User: A lone lysine sits among the many aspartates and glutamates of a site on my target, an Arc family DNA-binding protein from Vibrionaceae. The binder is an antibody Fv, numbered sequentially along each chain.

Target: MSRDIAPFGLRMQSELKEKLEAIAKENKRSLNAEITSRLESTVSQVDELFISAEEAKLLAIESQGRIKERILKKTFRDILMGIEKGLDRVFVDLDDFNLDEMDDPTIDELLAPTEEKLKELGYDFEPNDVSFCIKLIR

Starting design: VH: EVQLVQSGAEVKKPGESLKISCKGSGYFYKLTKFGWVRQMPGKGLEWMGIIRPSNGVIRYSPSFQGQVTISADKSITTAYLQWSSLKASDTAMYYCARFFYLWGLQYWGQGTLVTVSS VL: DIVMTQTPLSSPVTLGQPASISCRSSQSLLASSGRTRLSWLQQRPGQPPRLLIYDVSYRMSGVPDRFSGSGAGTDFTLKISRVEAEDVGVYYCMQNVQVPYTFGGGTKVEIK

Co-folded model of the target and the binder:
Amino acid sequence: MSRDIAPFGLRMQSELKEKLEAIAKENKRSLNAEITSRLESTVSQVDELFISAEEAKLLAIESQGRIKERILKKTFRDILMGIEKGLDRVFVDLDDFNLDEMDDPTIDELLAPTEEKLKELGYDFEPNDVSFCIKLIR
Amino acid sequence: EVQLVQSGAEVKKPGESLKISCKGSGYFYKLTKFGWVRQMPGKGLEWMGIIRPSNGVIRYSPSFQGQVTISADKSITTAYLQWSSLKASDTAMYYCARFFYLWGLQYWGQGTLVTVSS
Amino acid sequence: DIVMTQTPLSSPVTLGQPASISCRSSQSLLASSGRTRLSWLQQRPGQPPRLLIYDVSYRMSGVPDRFSGSGAGTDFTLKISRVEAEDVGVYYCMQNVQVPYTFGGGTKVEIK
């Protein structure tokens, strides 16, 4: 019973709280359950050896969502760094995302948000192996 | 800069084996795929198959499954197309192309003309 | 297999006039990512093919703006607004939404 644990106070910005409340509602659980689940996943150093196929699927989907966001953030962070360095083009190295271990439909889904944002913002870019070559000046 | 350099033209007789190559140079990475495309004299383009050298995954067009072997070397920079027994109907231009994750065939080799005649 | 059908087979055009090439697929080219995976290739006489346009409408770097692509679902068009002598060659549509990847039969553009 979760009510047997003494509460403690946590301050968070209203925007973050609202996001977590929306996610908790979608996951059909309390805000406290949503927050504690997320915190537990970050501090566990020893994973249980036996997770169900259903749990594994949910965790994989969540990880793919985070990877999409990380690629997007890395891409635009690298663009800003290239601008600061005065480069005429930027190569965004994606090696750390282990895309070479994935099938083509998965790679396509993970890269789509970044490619669509680059197109939306008018960047001239092209793939160069598993990196984006983004042309800033030429 | 990415360049694809194919092995030279071949003149062969029916029944002979043949292995042609496509070597990539310049910037190269783990997700690179090599595709093979056939163009028979006066005809259009036919996708034969594709290999990702980093993990060895090969996908053949059904029309070419069992007709040819696609392979790559350990360095992941060279792809091969191989016949165990050539037929006159294998006379064609063979292109390699680098296929980069789900984009089309972006970089193309110069082609290898294979002529099979008695 | 996704069948790609191009029309016309031959498009003789007067220099400086427009050309339009149609490509129809036997099924949707919309990938699960929300992207439509249709490309246009140009093959000039005696040369390997060259990628002109990817994802329906996006020109590759160095491709003149007189080339434009459009379409959705199963029906796609390549337009050349003012044909120049260097545009002579064969144009292919290609899908890369599912294996086996497939090409249209080609459309020959020539100056009459």

Expert: Every structure and binding effect discussed here is inferred by computation, not observed in an experiment. Each candidate is compared with the incumbent, the best design so far, beginning with your starting Fv.

User: Judge the candidate with asparagine in place of light Ser33 in CDR-L1 and leucine in place of light Asp55 in CDR-L2. Does binding drop?

Expert: The starting Fv has no reliable placement on the target, so the old contacts are unknown. Yes, predicted binding drops. The candidate cannot be placed reliably either, leaving no contacts to explain the result. The start remains the incumbent.

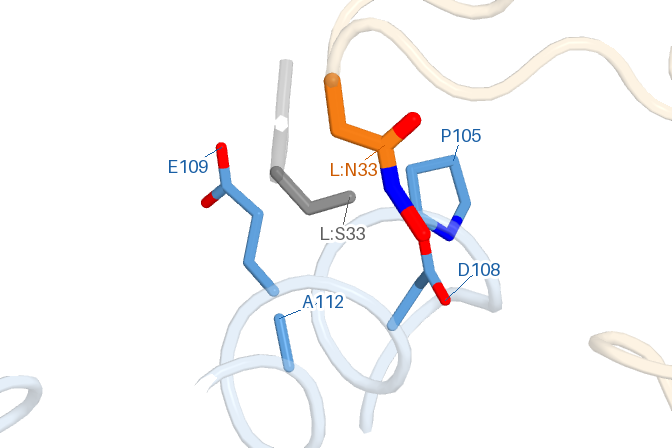
Asparagine in place of light Ser33 is shown with target Pro105, Asp108, Glu109 and Ala112, with the old side chain gray, the new one orange and the target's residues blue. Here and below, any dashes link polar atoms that lie close in one sampled model; the discussion ignores those that don't recur across predictions.

User: With lysine in place of heavy Tyr29 in CDR-H1, whose contacts are likewise unknown, is binding tightened or loosened?

Expert: Tightened, by the look of the prediction. The Fv now takes a definite position, with a backbone hydrogen bond between heavy Lys29 and target Asp129. Such a bond does not require lysine, so the benefit may come from positive charge near an acidic surface. This becomes the incumbent.

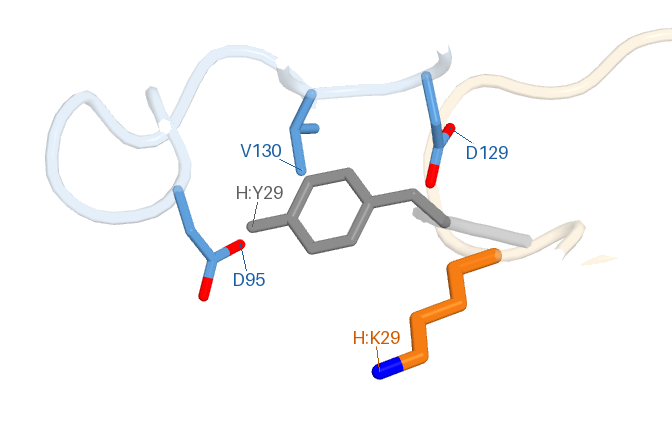
Lysine in place of heavy Tyr29 is shown with target Asp95, Asp129 and Val130.

User: Heavy Phe100 in CDR-H3 rests against target Asp129. Is arginine in its place a gain or a loss for binding?

Expert: A large predicted loss. No dependable binding position remains. Even beside an aspartate, this spot seems to need nonpolar packing more than an opposite charge. Phenylalanine stays.

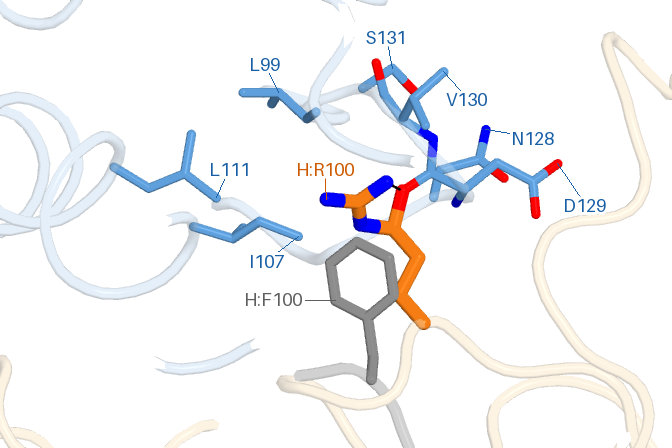
Arginine in place of heavy Phe100 is shown with target residues including Ile107, Leu111, Asn128 and Asp129.

User: Light Arg37 in CDR-L1 forms a salt bridge with target Asp108. Judge histidine in its place: does binding drop?

Expert: No, it is predicted to climb. The histidine hydrogen-bonds to target Asp108 and lies against it. Heavy Thr32 gains a hydrogen bond to target Asp129 and light Ser32 meets target Glu109, while heavy Tyr101 leaves target Asp108. A compact polar ring may fit here better than a long charged chain. The mutation joins heavy Lys29 in the incumbent.

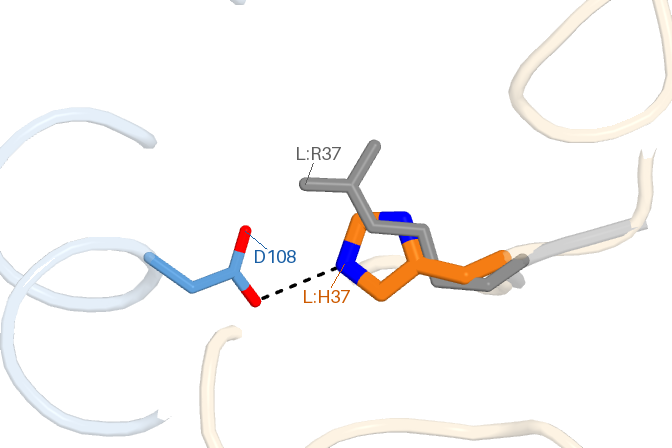
Histidine in place of light Arg37 is shown with target Asp108.

User: Light Ser33 hydrogen-bonds to target Asp108 and touches both it and Glu109, while light Tyr58 in CDR-L2 leans on the target's Lys119. With threonine in place of Ser33 and isoleucine in place of Tyr58, is binding tightened or loosened?

Expert: Greatly loosened, as modelled, and the Fv no longer docks convincingly. Threonine's extra methyl might crowd the target helix, or isoleucine might poorly replace a flat ring, but the pair cannot be separated here. Neither is kept.

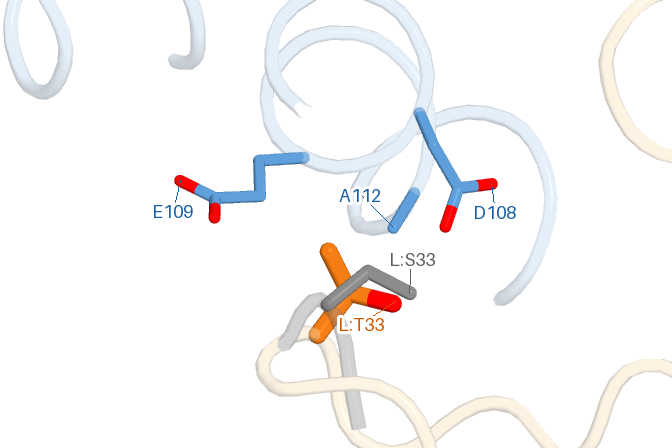
Threonine in place of light Ser33 is laid onto the earlier design's pose, with target Asp108, Glu109 and Ala112.

User: Heavy Lys29 now lies against target Asp129. Heavy Arg52 in CDR-H2 hydrogen-bonds to the backbone of target Asp100 and forms a salt bridge with target Asp104. Is tyrosine in place of Lys29, together with lysine in place of Arg52, a gain or a loss?

Expert: A gain, the prediction suggests. The restored tyrosine only grazes target Asp129, and heavy Lys52 has no lasting target contact, so the contacts do not explain the improvement. Neither mutation can be credited alone, and both enter the incumbent.

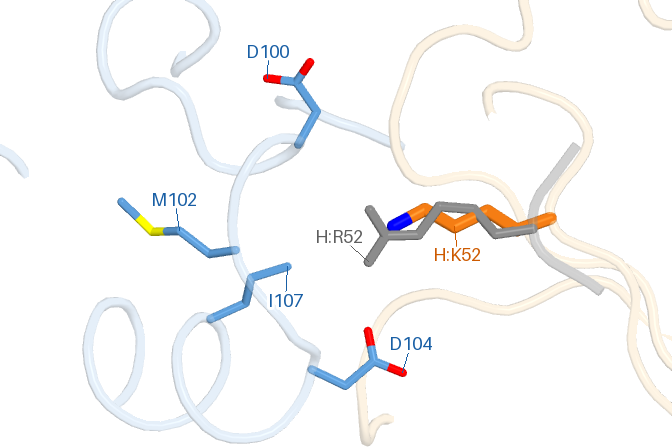
Lysine in place of heavy Arg52 is shown with target Asp100, Met102, Asp104 and Ile107.

User: Light Asp55 forms a salt bridge with target Lys119 but sits near the like charge of target Glu116. Judge lysine in its place: does binding drop?

Expert: Yes, computed binding drops steeply. The new lysine forms salt bridges with target Asp108 and Glu115, but the bridge to Lys119 is gone. Heavy Trp103 also stops packing against target Glu115, and light Ser32 loses its hold on target Glu109. The new charge pairs apparently cannot repay that disruption, so aspartate stays.

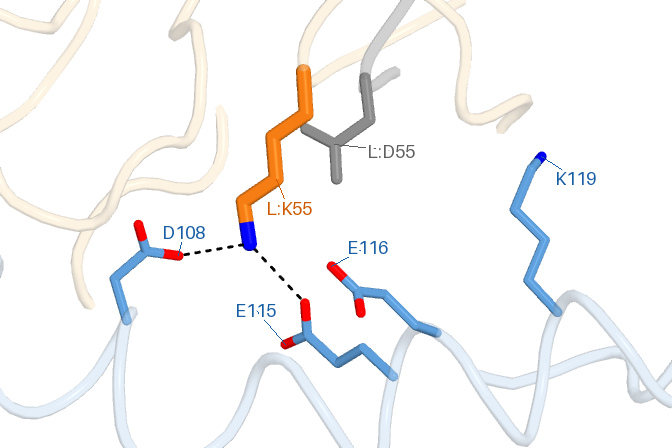
Lysine in place of light Asp55 is shown with target Asp108, Glu115, Glu116 and Lys119.

User: Heavy Phe99 in CDR-H3 makes no consistent contact with the target. With glutamine in its place, is binding tightened or loosened?

Expert: Seemingly neither, in the prediction. Glutamine does not engage the target either, which probably explains why such different chemistry is tolerated. The incumbent is unchanged.

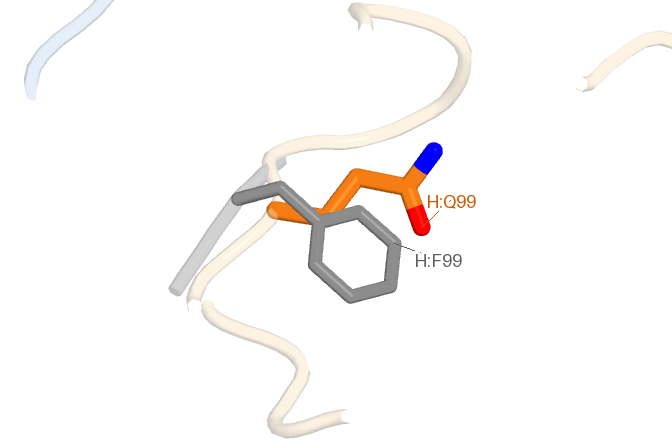
Glutamine in place of heavy Phe99 is shown with no target residue close enough to draw.

User: Light Met60 in CDR-L2 just brushes target Glu126. In your view, is leucine in its place a gain or a loss?

Expert: A wash, as computed. Leucine has no persistent target contact, while heavy Gln106 picks up a hydrogen bond to target Glu126. The position looks peripheral, and the incumbent keeps methionine.

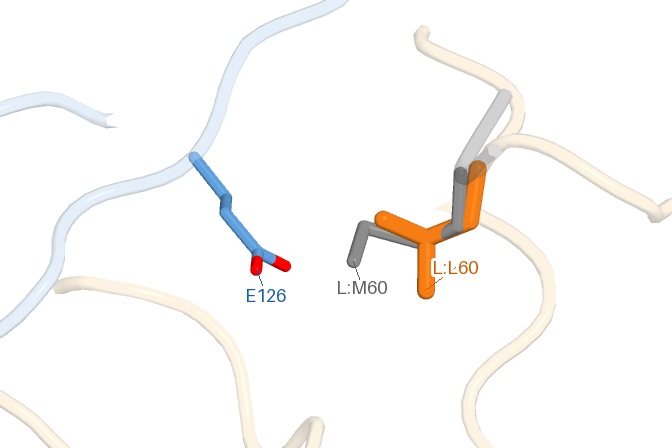
Leucine in place of light Met60 is shown with target Glu126.

User: Judge asparagine in place of light Tyr58, the ring lying against target Lys119. Does binding drop?

Expert: Yes, it is expected to drop sharply, and no trustworthy docking remains. This mutation comes alone, so it does point to the tyrosine. An aromatic face probably supports the lysine's long side chain in a way a small amide cannot. Tyrosine stays.

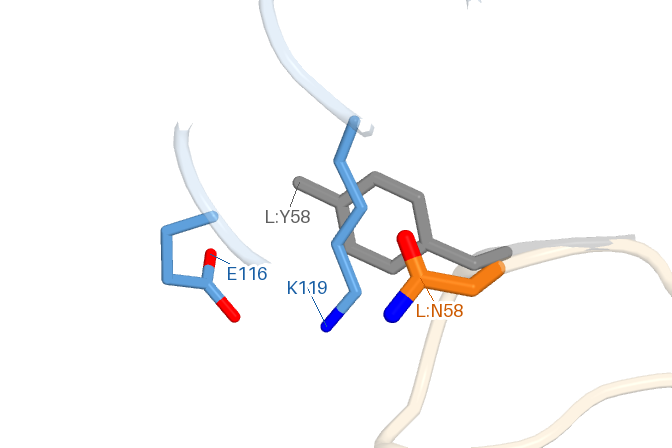
Asparagine in place of light Tyr58 is laid onto the earlier design's pose, with target Glu116 and Lys119.

User: Heavy Tyr101 in CDR-H3 nestles among target Asp104, Ile107, Leu111 and Pro127 and hydrogen-bonds to Glu115. Light His37 touches and hydrogen-bonds to target Asp108. With leucine in place of Tyr101 and arginine in place of His37, is binding tightened or loosened?

Expert: Much loosened, by the prediction. Leucine touches target Asp104, Ile107 and Asp108 but misses Leu111, Pro127 and Glu115, while arginine regains its salt bridge to Asp108. Heavy Phe100, heavy Leu102 and light Ser32 lose some packing, and light Asp55 nears the like charge of target Glu115. Leucine lacks tyrosine's reach and hydroxyl, and arginine already trails histidine in an earlier comparison, so both may contribute. Neither is kept.

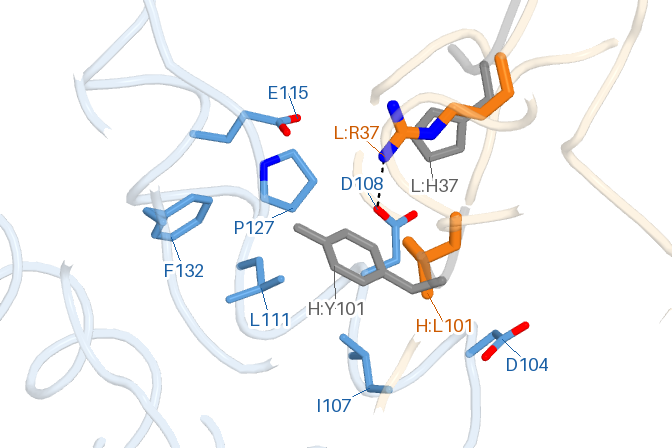
Leucine in place of heavy Tyr101 and arginine in place of light His37 are shown with target residues including Ile107, Asp108, Leu111 and Glu115.

User: Heavy Lys33 in CDR-H1 forms a salt bridge with target Asp104. Is arginine in its place, along with arginine in place of that same heavy Tyr101, a gain or a loss?

Expert: A large loss, as modelled. Heavy Arg33 pairs with target Asp129 instead. Heavy Arg101 lies against target Ile107 and Asp108 and forms salt bridges with Asp108 and Glu115. The Fv shifts, costing heavy Lys30 its contacts with target Asp100 and Asp129, and heavy Leu31 its contact with target Leu99. The new pairings may pull CDR-H1 out of position, though neither mutation can be singled out. The incumbent stands.

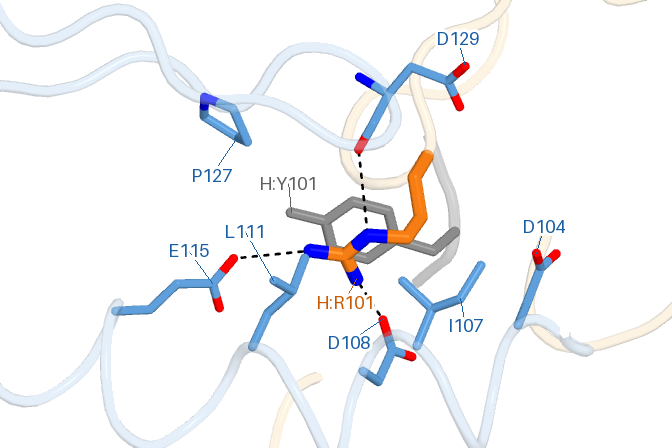
Arginine in place of heavy Tyr101 is shown with target residues including Ile107, Asp108, Glu115 and Pro127.

User: Heavy Arg98, at the base of CDR-H3, only skims target Asn128. Judge tyrosine in its place: does binding drop?

Expert: Yes, predicted binding drops. Tyrosine finds no stable partner on the target. So faint a lost contact explains little, and the arginine may instead support the loop's shape or supply useful charge. It stays.

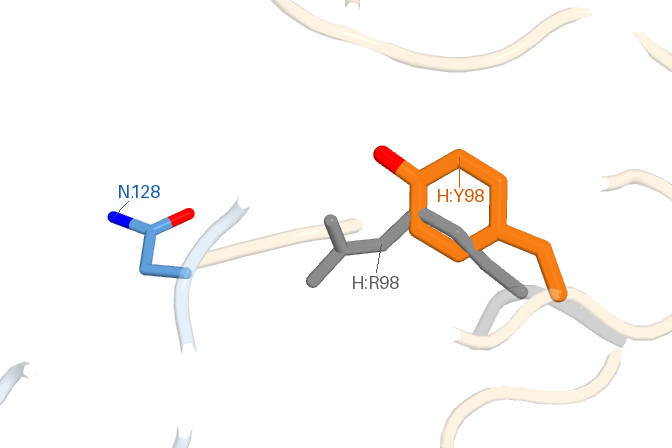
Tyrosine in place of heavy Arg98 is shown with target Asn128.

User: Light Arg35 in CDR-L1 forms salt bridges with target Asp108, Glu115 and Glu116. On that same helix it hydrogen-bonds to the Asp108 backbone and touches Ala112 and Glu116, though it sits near the positive Lys119. With tryptophan in its place, is binding tightened or loosened?

Expert: Severely loosened, the computation suggests, with no credible arrangement of the complex. A bulky neutral ring presumably cannot replace a charged group shared across a cluster of carboxylates. Arginine stays.

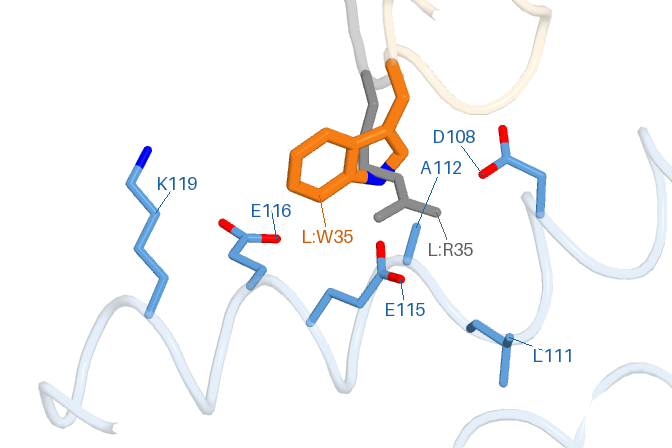
Tryptophan in place of light Arg35 is shown with target residues including Asp108, Ala112, Glu115 and Glu116.

User: Heavy Thr32 in CDR-H1 hydrogen-bonds to target Asp129 through backbone and side chain. Is arginine in its place a gain or a loss?

Expert: A large predicted loss. Arginine keeps the backbone bond and rests against the aspartate, but loses the side-chain bond without forming a salt bridge. Heavy Tyr101 also trades target Pro127 for Asp108. A short hydroxyl-bearing side chain seems better matched to this distance, so threonine stays.

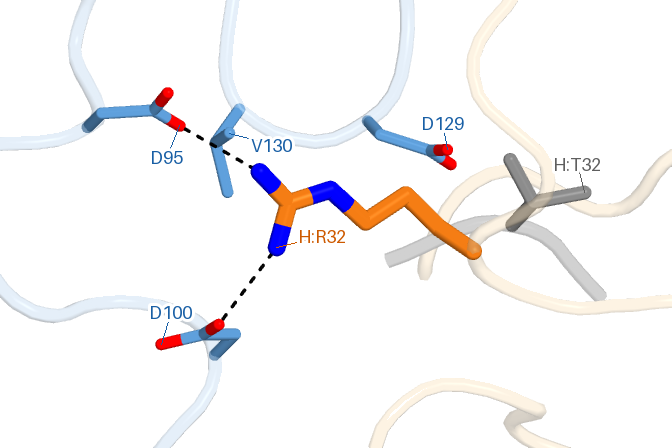
Arginine in place of heavy Thr32 is shown with target Asp95, Asp100, Asp129 and Val130.

User: In this incumbent, heavy Phe100 lies along target Pro127, Asn128 and Asp129. Judge isoleucine in its place: does binding drop?

Expert: No, modelled binding holds about steady. Isoleucine still covers target Pro127 and Asn128, though not Asp129, and heavy Trp103 loses its packing against target Glu115. Set beside the arginine result, this suggests that nonpolar bulk matters here more than aromaticity. The incumbent keeps phenylalanine.

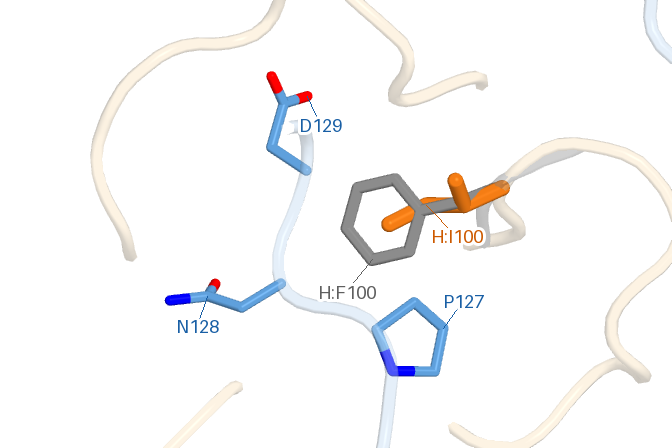
Isoleucine in place of heavy Phe100 is shown with target Pro127, Asn128 and Asp129.

User: Heavy Tyr29 makes only glancing contact with target Asp129. With serine in its place, is binding tightened or loosened?

Expert: Greatly loosened, by the look of the prediction. Serine touches and hydrogen-bonds to target Asp129, but heavy Thr32 loses its backbone bond to that residue. Heavy Lys30 also loses its salt bridge to target Asp95 and its contact with Val130. A longer side chain, whether tyrosine or lysine, may hold the loop so that its neighbours can engage. Tyrosine stays.

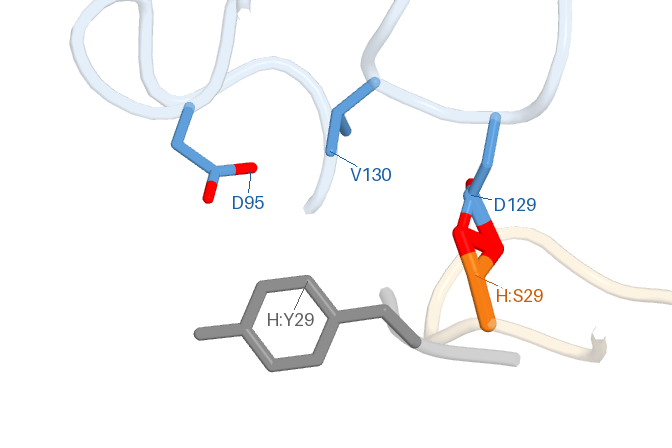
Serine in place of heavy Tyr29 is shown with target Asp95, Asp129 and Val130.

User: Which design ranks best overall?

Expert: The one with lysine in place of heavy Arg52 and histidine in place of light Arg37, with heavy position 29 back at its starting tyrosine. Its predicted binding is far better than the start's, and its interface is modelled with moderate confidence.

Its sequence: VH: EVQLVQSGAEVKKPGESLKISCKGSGYFYKLTKFGWVRQMPGKGLEWMGIIKPSNGVIRYSPSFQGQVTISADKSITTAYLQWSSLKASDTAMYYCARFFYLWGLQYWGQGTLVTVSS VL: DIVMTQTPLSSPVTLGQPASISCRSSQSLLASSGRTHLSWLQQRPGQPPRLLIYDVSYRMSGVPDRFSGSGAGTDFTLKISRVEAEDVGVYYCMQNVQVPYTFGGGTKVEIK

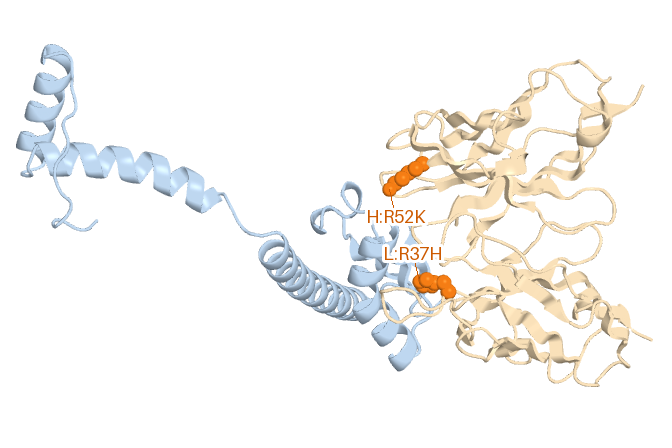
The whole final complex is shown with the target pale blue, the binder pale orange and the side chains that differ from the start as orange spheres.

User: What does this target want from a binder?

Expert: The predictions favor positive charge at particular spots: light Arg35 among target Asp108, Glu115 and Glu116 and, judging from contacts, heavy Lys30 and Lys33 opposite target Asp95 and Asp104. They favor compact hydrogen-bonding residues at close range, namely light His37 at target Asp108 and heavy Thr32 at target Asp129. The site's lone lysine, target Lys119, is best met by an acid and an aromatic ring, light Asp55 and Tyr58.

In CDR-H3 they favor a nonpolar residue at heavy 100, either phenylalanine or isoleucine. Heavy Tyr101 and Trp103 span the target's helix and strand, although no candidate isolates either. Heavy Arg98 and a large residue at heavy 29 look worth keeping despite little direct contact, while heavy 99 and light 60 each tolerate the mutation tried.

What the predictions discourage is adding positive charge simply because the target is acidic, as at heavy 32, heavy 100 or light 55, and gaining a local bond at the expense of the contacts around it.